User: An arginine juts from a helix in the middle of this site on an ABM domain-containing protein, with acidic and hydrophobic residues nearby. The binder is an antibody Fv, numbered sequentially along each chain.

Target: MISFTVRMRFATEDRAEIRSILQNLGAASRQEPGCGNYVAHTVESDPDTVVIYEQYRDAEALEAHRSSPHFEQWATNGLYRKMRERSLETLQEIV

Starting binder: VH: QVQLVQSGAEVKKPGASVKVSCKASGYTFTSYYIHWVRQAPGQGLEWMGYINPSNGNTKYNEKFKGKATMTSDTSASTAYMELSSLRSDDTAVYYCARRSLFEFSFAYWGQGTTVTVSS VL: DIVMTQSPSTLSASVGDRVTITCKASQSFSNHLAWYQQKPGKAPKLLISDASILQSGVPSRFSGSGSGTEFTLTISSLQPDDFATYFCQQAVAFPHTFGQGTKLEIK

The two are predicted to dock like this:
């Protein structure tokens, strides 16, 4: 299992659009055979910041996710065009 | 260590075909796509497409559809690109490349294969 | 297709100079932009990912910035080893596209 979080910040005026994009991206991503988890959150103390917890079976599954039509539609043409900052943190599973 | 080692230089006549190989080592071959990139003499880099070695699926830059055919042999950990109906303007260096796990950039490159097409 | 246009096409500079190379995209895409260095007869070498993230083993005199449609690569104090051609790339949208290159010549 490959587990990580992605943290992104957006303009305040984009909040509703980003919520809609993440709802669509999350729904499609959870249908991928290799996706274990895809859960997007806003940060309560900073609602312009989102944190996405992602989990994939292996490197092939993550590669397939990043090459998918829904990734192109919602990430490439959505989130990435609007984000101000992005960071990724890799995780080691305990349970 | 990830390594991509390509086949040697080829000299071909117009109308022939050529098959370039890219042997991977230092990682699980089926876990990453192999991309192909062309560089004509004195020119920039052009992305040609990729192959997914786990299932054979390909995506081609429209410019190279019908010219390039990408395949792989998982038992040999090797990707191939065949160029058909060679013309002089197919003369170029052809690279294979691979992305890192979490980035979109090509972190790993083969040494390149020079294909020369002359009459 | 997203066209990546670099400027200048050729740049002559002296050791110790600060040089800047610009990459412009034909449309906004993201900050997932890479910079590569290529020396004659060699494969490209990844220098910078995500517009500004320096790759391991790359000297700190290299830096990148930008977002949207305009990106820059800066070498703060040019060294003889920096003679090369530099390419920008976007690899998020299909087809993936490279800039035409900037040849840096050391006087």

Model: That is target Arg66. Every structure and outcome here is computed, and none rests on a binding measurement.

User: Heavy-chain Arg99 forms a salt bridge with target Glu63, close to Arg66, while light-chain Phe29 grazes target Thr76, Tyr80 and Arg81. Does heavy-chain Arg99→Tyr + light-chain Phe29→Gln leave affinity intact?

Model: No, predicted affinity drops sharply, and the variant cannot be placed reliably on the target. Losing the salt bridge may matter, but either edit could be responsible.

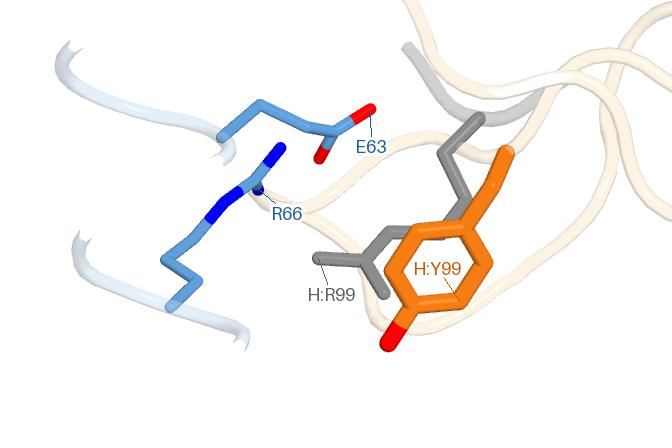
Heavy-chain Arg99→Tyr is overlaid on the earlier pose, with the old side chain gray, the new one orange, and target Glu63 and Arg66 blue. The close-ups each come from a single predicted structure, whose polar contacts are dashed; some don't hold up in repeat predictions, and the text doesn't count them.

User: Heavy-chain Ser31 shares a backbone-to-backbone hydrogen bond with target Glu60. Is Ser31→Arg an upgrade or a downgrade?

Model: Neither; a sideways move is predicted. Arginine keeps the bond, which needs no particular side chain, and rests against target Asp58, while heavy-chain Leu101 loses target Leu62. The starting design stays.

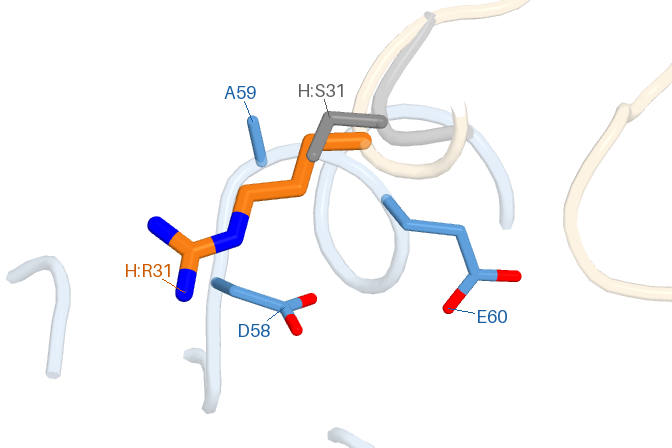
Heavy-chain Ser31→Arg is shown with target Asp58, Ala59 and Glu60.

User: Heavy-chain Ser54 touches and hydrogen-bonds to target Glu60. Which way does Ser54→Lys shift affinity?

Model: Upward in the prediction, making this the best design so far. Lysine forms salt bridges with target Asp58 and Glu60, which probably outweigh the like charge of nearby Arg57. Heavy-chain Asn52 also gains a hydrogen bond to target Glu60, though heavy-chain Tyr33 loses one to target Glu63.

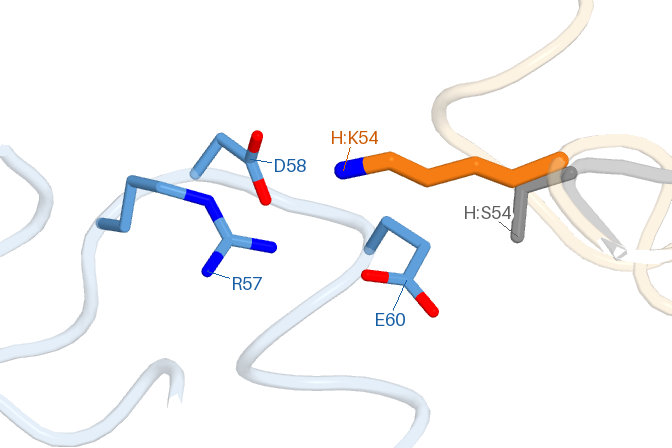
Heavy-chain Ser54→Lys is shown with target Arg57, Asp58 and Glu60.

User: Heavy-chain Ser100 now only brushes target Arg66, as light-chain Asn31 does target Met83. Does heavy-chain Ser100→Arg + light-chain Asn31→Asp preserve affinity?

Model: Predicted affinity actually increases, and both edits carry forward. Light-chain Asp31 and Asp50 both gain salt bridges to target Arg86, and heavy-chain Tyr33 regains its bond. Heavy-chain Arg100 finds no lasting contact, so charge pairing at target Arg86 is the likelier cause, though neither edit is tested alone.

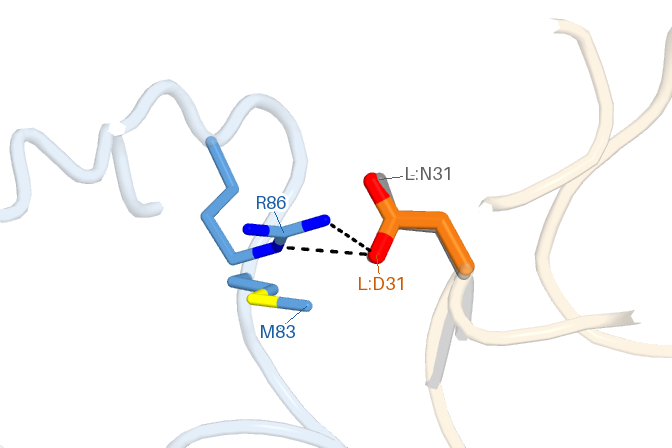
Light-chain Asn31→Asp is shown with target Met83 and Arg86.

User: Light-chain Val92 nestles against target Thr76 and Tyr80. Is Val92→Tyr a step up or down?

Model: A large step down in predicted binding. Tyrosine keeps target Tyr80 but loses Thr76, and both salt bridges to Arg86 disappear. The ring is probably too bulky here and displaces neighboring loops.

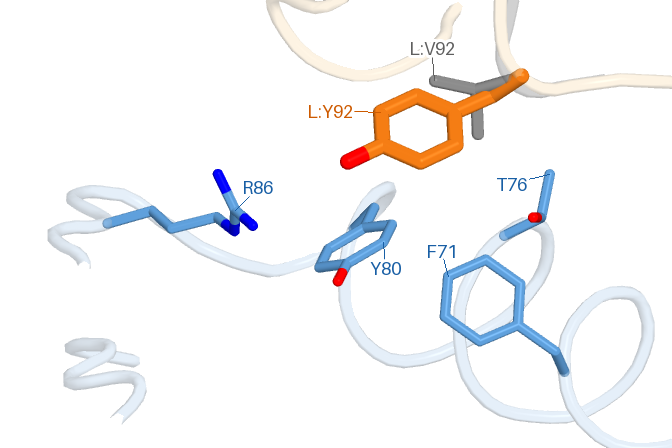
Light-chain Val92→Tyr is shown with target Phe71, Thr76, Tyr80 and Arg86.

User: Heavy-chain Tyr33 lies against target Glu63 and makes a backbone hydrogen bond to it. Predict how Tyr33→Leu shifts affinity.

Model: Downward; computed affinity falls steeply. Leucine touches target Ala59 instead, the antibody shifts, and heavy-chain Ser31, Tyr32 and Tyr50 lose their earlier contacts. New polar contacts form without making up the loss, suggesting that the ring helps seat the heavy chain.

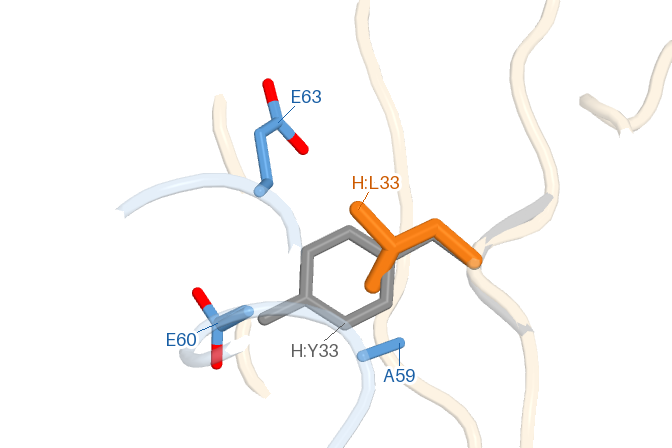
Heavy-chain Tyr33→Leu is shown with target Ala59, Glu60 and Glu63, the old binder overlaid on the new pose.

User: Heavy-chain Glu103 hydrogen-bonds to target Arg66 through its backbone. Does affinity survive Glu103→Gly intact?

Model: No, predicted affinity drops. Glycine keeps the bond, so the contacts do not explain it. The loop may become too flexible or miss the negative charge.

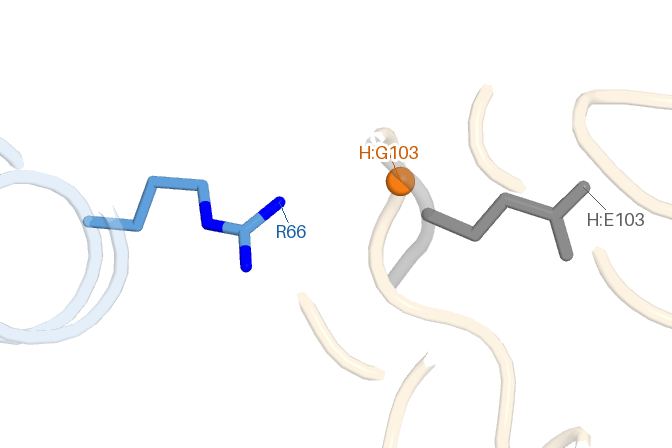
Heavy-chain Glu103→Gly is shown with target Arg66.

User: Heavy-chain Ser31 has its backbone bond to target Glu60. Light-chain His32 touches target Tyr80 and Arg86, hydrogen-bonding to the latter. Is heavy-chain Ser31→Ile + light-chain His32→Glu an upgrade or a downgrade?

Model: A large predicted downgrade. Isoleucine touches target Ala59 and Glu60 without the backbone bond, and heavy-chain Lys54 loses its bridge to target Asp58. The new glutamate pairs with target Arg86 but gives up Tyr80. Either edit could do the damage.

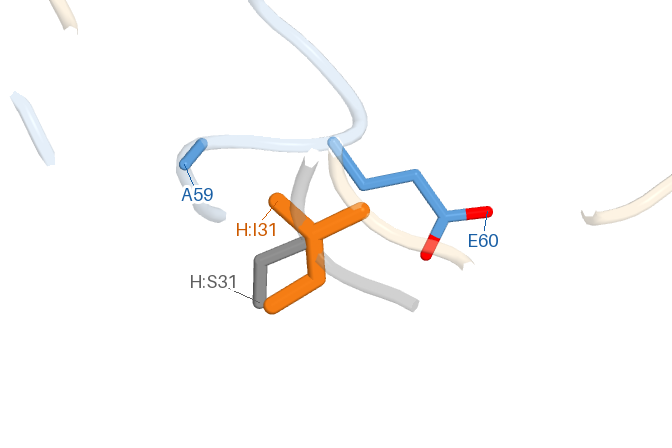
Heavy-chain Ser31→Ile is shown with target Ala59 and Glu60.

User: In which direction does heavy-chain Ser31→Phe, at that same backbone contact with target Glu60, move affinity?

Model: Neither; expected affinity is about unchanged, so serine stays. Phenylalanine keeps the bond and adds contact with target Asp58 and Ala59. As with arginine, extra packing here seems to buy little.

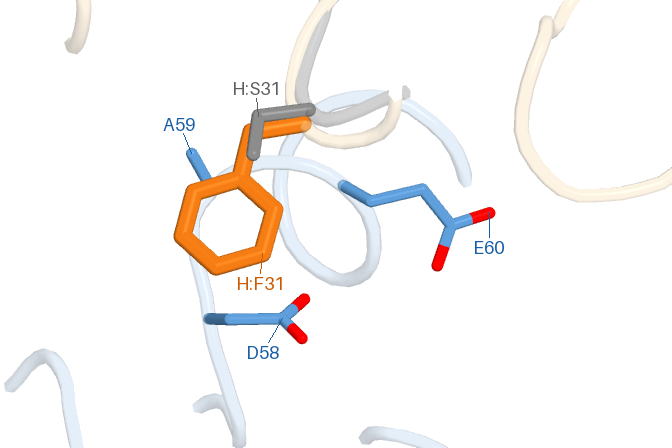
Heavy-chain Ser31→Phe is shown with target Asp58, Ala59 and Glu60.

User: Heavy-chain Lys54 bridges to target Asp58 and Glu60, and light-chain Asp31 to target Arg86. Does heavy-chain Lys54→Ser + light-chain Asp31→Asn leave affinity intact?

Model: No, modelled affinity drops. Serine hydrogen-bonds to target Glu60 and asparagine skims target Met83, but those salt bridges vanish, along with that of light-chain Asp50. This suggests charge pairing helps, without showing which site matters more.

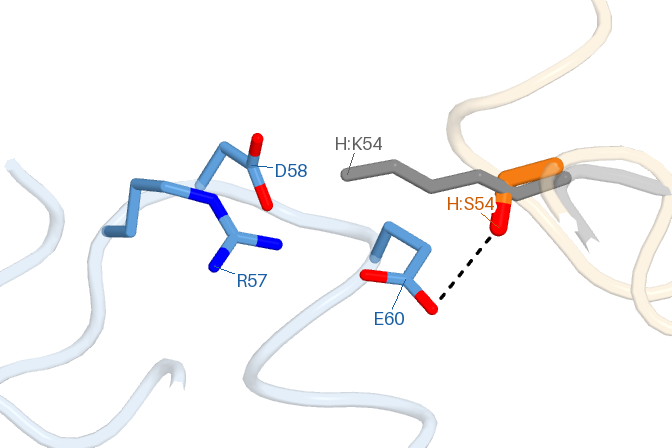
Heavy-chain Lys54→Ser is shown with target Arg57, Asp58 and Glu60.

User: Heavy-chain Arg99 pairs with target Glu63, and the heavy-chain Glu103 backbone bonds to target Arg66. Is Arg99→Lys + Glu103→Asp better or worse for binding?

Model: Neither, by prediction, and it is not kept. Both new residues only graze those partners, but heavy-chain His35 gains a hydrogen bond to target Glu63, and the heavy-chain Phe102 backbone gains one to target Arg66. With the charges preserved, these bonds may compensate.

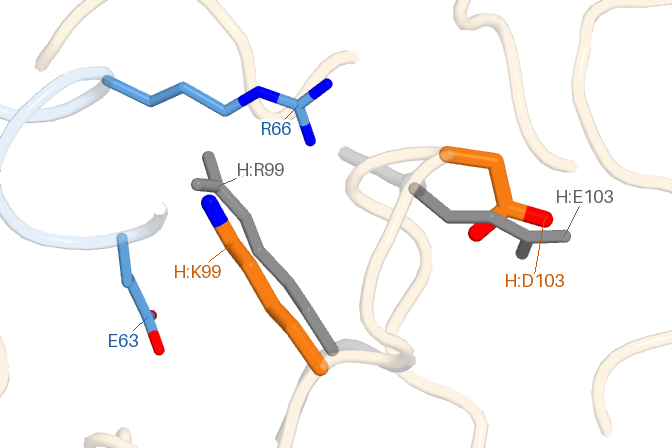
Heavy-chain Arg99→Lys + Glu103→Asp is shown with target Glu63 and Arg66.

User: Heavy-chain Asn52 touches and hydrogen-bonds to target Glu60, and light-chain Ser30 leans on target Tyr80. Which way does heavy-chain Asn52→Ser + light-chain Ser30→Gly shift affinity?

Model: Upward; predicted affinity rises, and this becomes the best design so far. The new serine hardly reaches target Glu60, but glycine makes a backbone-to-backbone hydrogen bond with target Tyr80, and light-chain Asp31 settles against target Met83. Glycine may let the loop approach more closely, though its effect is not isolated.

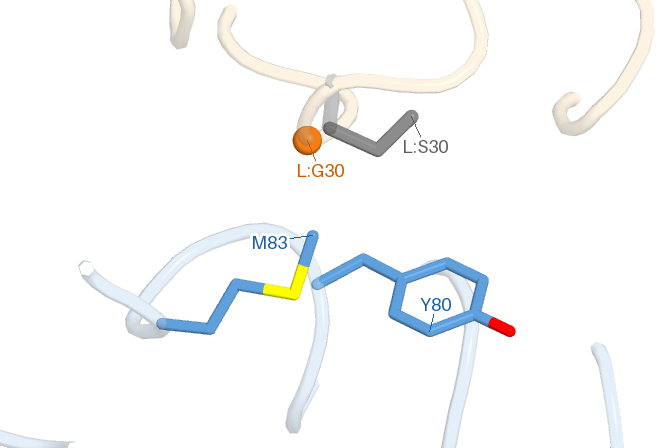
Light-chain Ser30→Gly is shown with target Tyr80 and Met83.

User: Heavy-chain Lys54 now touches target Glu60, near Arg57, without salt bridges. Heavy-chain Phe102 covers target Ile2, Phe4, Leu62, Leu88 and Thr90. Does Lys54→Ser + Phe102→Ile preserve affinity?

Model: Yes, predicted affinity holds, though neither edit is adopted. Serine regains its hydrogen bond to target Glu60. Isoleucine loses target Ile2 and Leu62 but keeps the other three and adds a backbone bond to Arg66, so gains and losses may cancel.

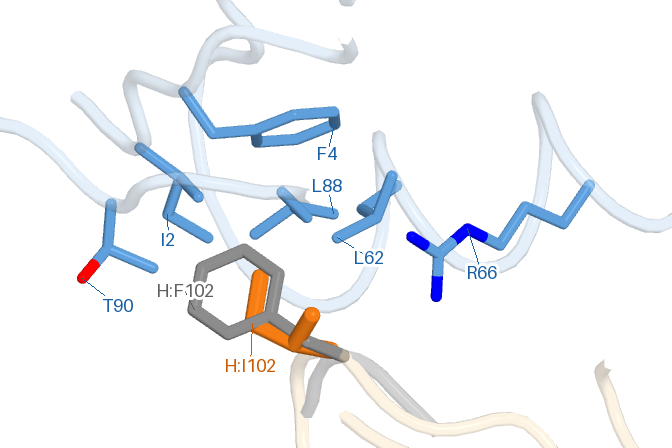
Heavy-chain Phe102→Ile is shown with target Ile2, Phe4, Leu62, Arg66, Leu88 and Thr90.

User: Heavy-chain Ser52 skims target Glu60, and light-chain His32 rests on target Tyr80 and Arg86. Is heavy-chain Ser52→Arg + light-chain His32→Phe an upgrade or a downgrade?

Model: Neither; the predicted move is sideways, and the best design so far stands. Arginine bridges to target Glu60. Phenylalanine keeps histidine's partners and adds target Met83, which light-chain Asp31 loses. The contacts leave it unclear why the new bridge brings no net gain.

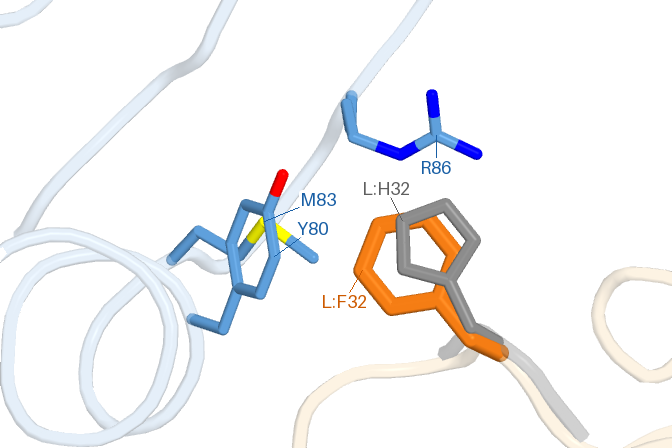
Light-chain His32→Phe is shown with target Tyr80, Met83 and Arg86.

User: Heavy-chain Tyr32 contacts target Ala59, and heavy-chain Phe104 lies against target Arg66 and Phe71. Predict the direction for Tyr32→Arg + Phe104→Thr.

Model: Downward; affinity is expected to drop. Arginine merely brushes target Ala59 and Glu63, and threonine holds no stable contact. Lost aromatic packing at either position or both is the likely cause.

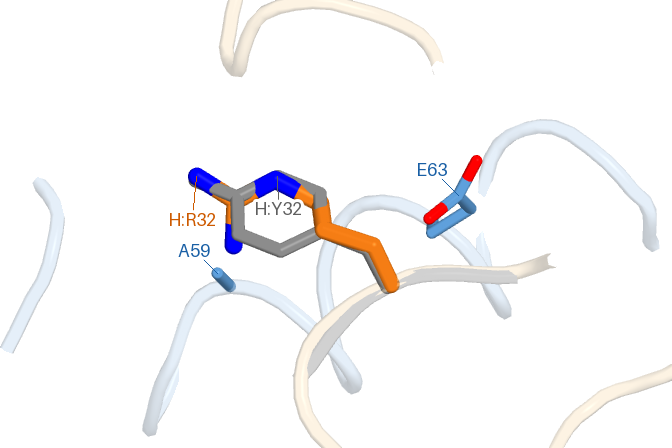
Heavy-chain Tyr32→Arg is shown with target Ala59 and Glu63.

User: Heavy-chain Leu101 sits against target Ile2 and Ala59. Does Leu101→Ile leave affinity intact?

Model: Yes, computed affinity is about the same, and leucine stays. Isoleucine touches the same two residues, so either hydrophobic shape seems to fit.

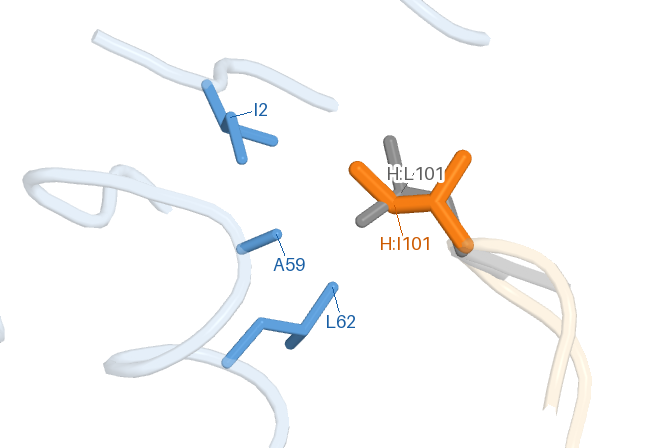
Heavy-chain Leu101→Ile is shown with target Ile2, Ala59 and Leu62.

User: Which design is best overall?

Model: The one carrying heavy-chain Asn52→Ser + Ser54→Lys + Ser100→Arg and light-chain Ser30→Gly + Asn31→Asp. It is predicted to bind far better than the start, with a confidently modelled interface.

Its sequence: VH: QVQLVQSGAEVKKPGASVKVSCKASGYTFTSYYIHWVRQAPGQGLEWMGYISPKNGNTKYNEKFKGKATMTSDTSASTAYMELSSLRSDDTAVYYCARRRLFEFSFAYWGQGTTVTVSS VL: DIVMTQSPSTLSASVGDRVTITCKASQSFGDHLAWYQQKPGKAPKLLISDASILQSGVPSRFSGSGSGTEFTLTISSLQPDDFATYFCQQAVAFPHTFGQGTKLEIK

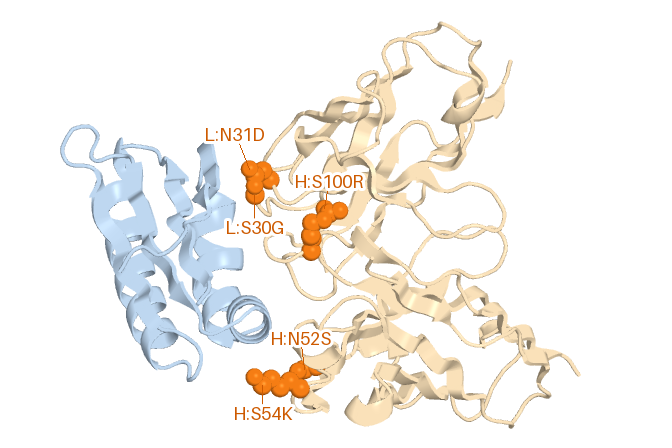
The whole complex shows the target in pale blue and the binder in pale orange, with side chains that differ from the start as orange spheres.

User: What does this target want from a binder?

Model: The predictions favor positive heavy-chain residues at 54 and 99, facing target Glu60 and Glu63, although Lys54 is dispensable in one paired variant. They also favor light-chain aspartates at 31 and 50, facing target Arg86.

Hydrophobic heavy-chain residues at 101 and 102 cover the patch around target Ile2 and Phe4, with some freedom of shape. The predictions prefer tyrosine at heavy-chain 33 and, on paired evidence only, rings at heavy-chain 32 and 104. Around target Tyr80, they favor compact light-chain Val92 and, again from paired edits, light-chain Gly30 and a ring at light-chain 32.

They argue against bulk at light-chain 92, leucine at heavy-chain 33 and glycine at heavy-chain 103. Enlarging heavy-chain 31 brings no predicted gain, and a new salt bridge appears to be a poor trade when existing packing and backbone bonds are lost.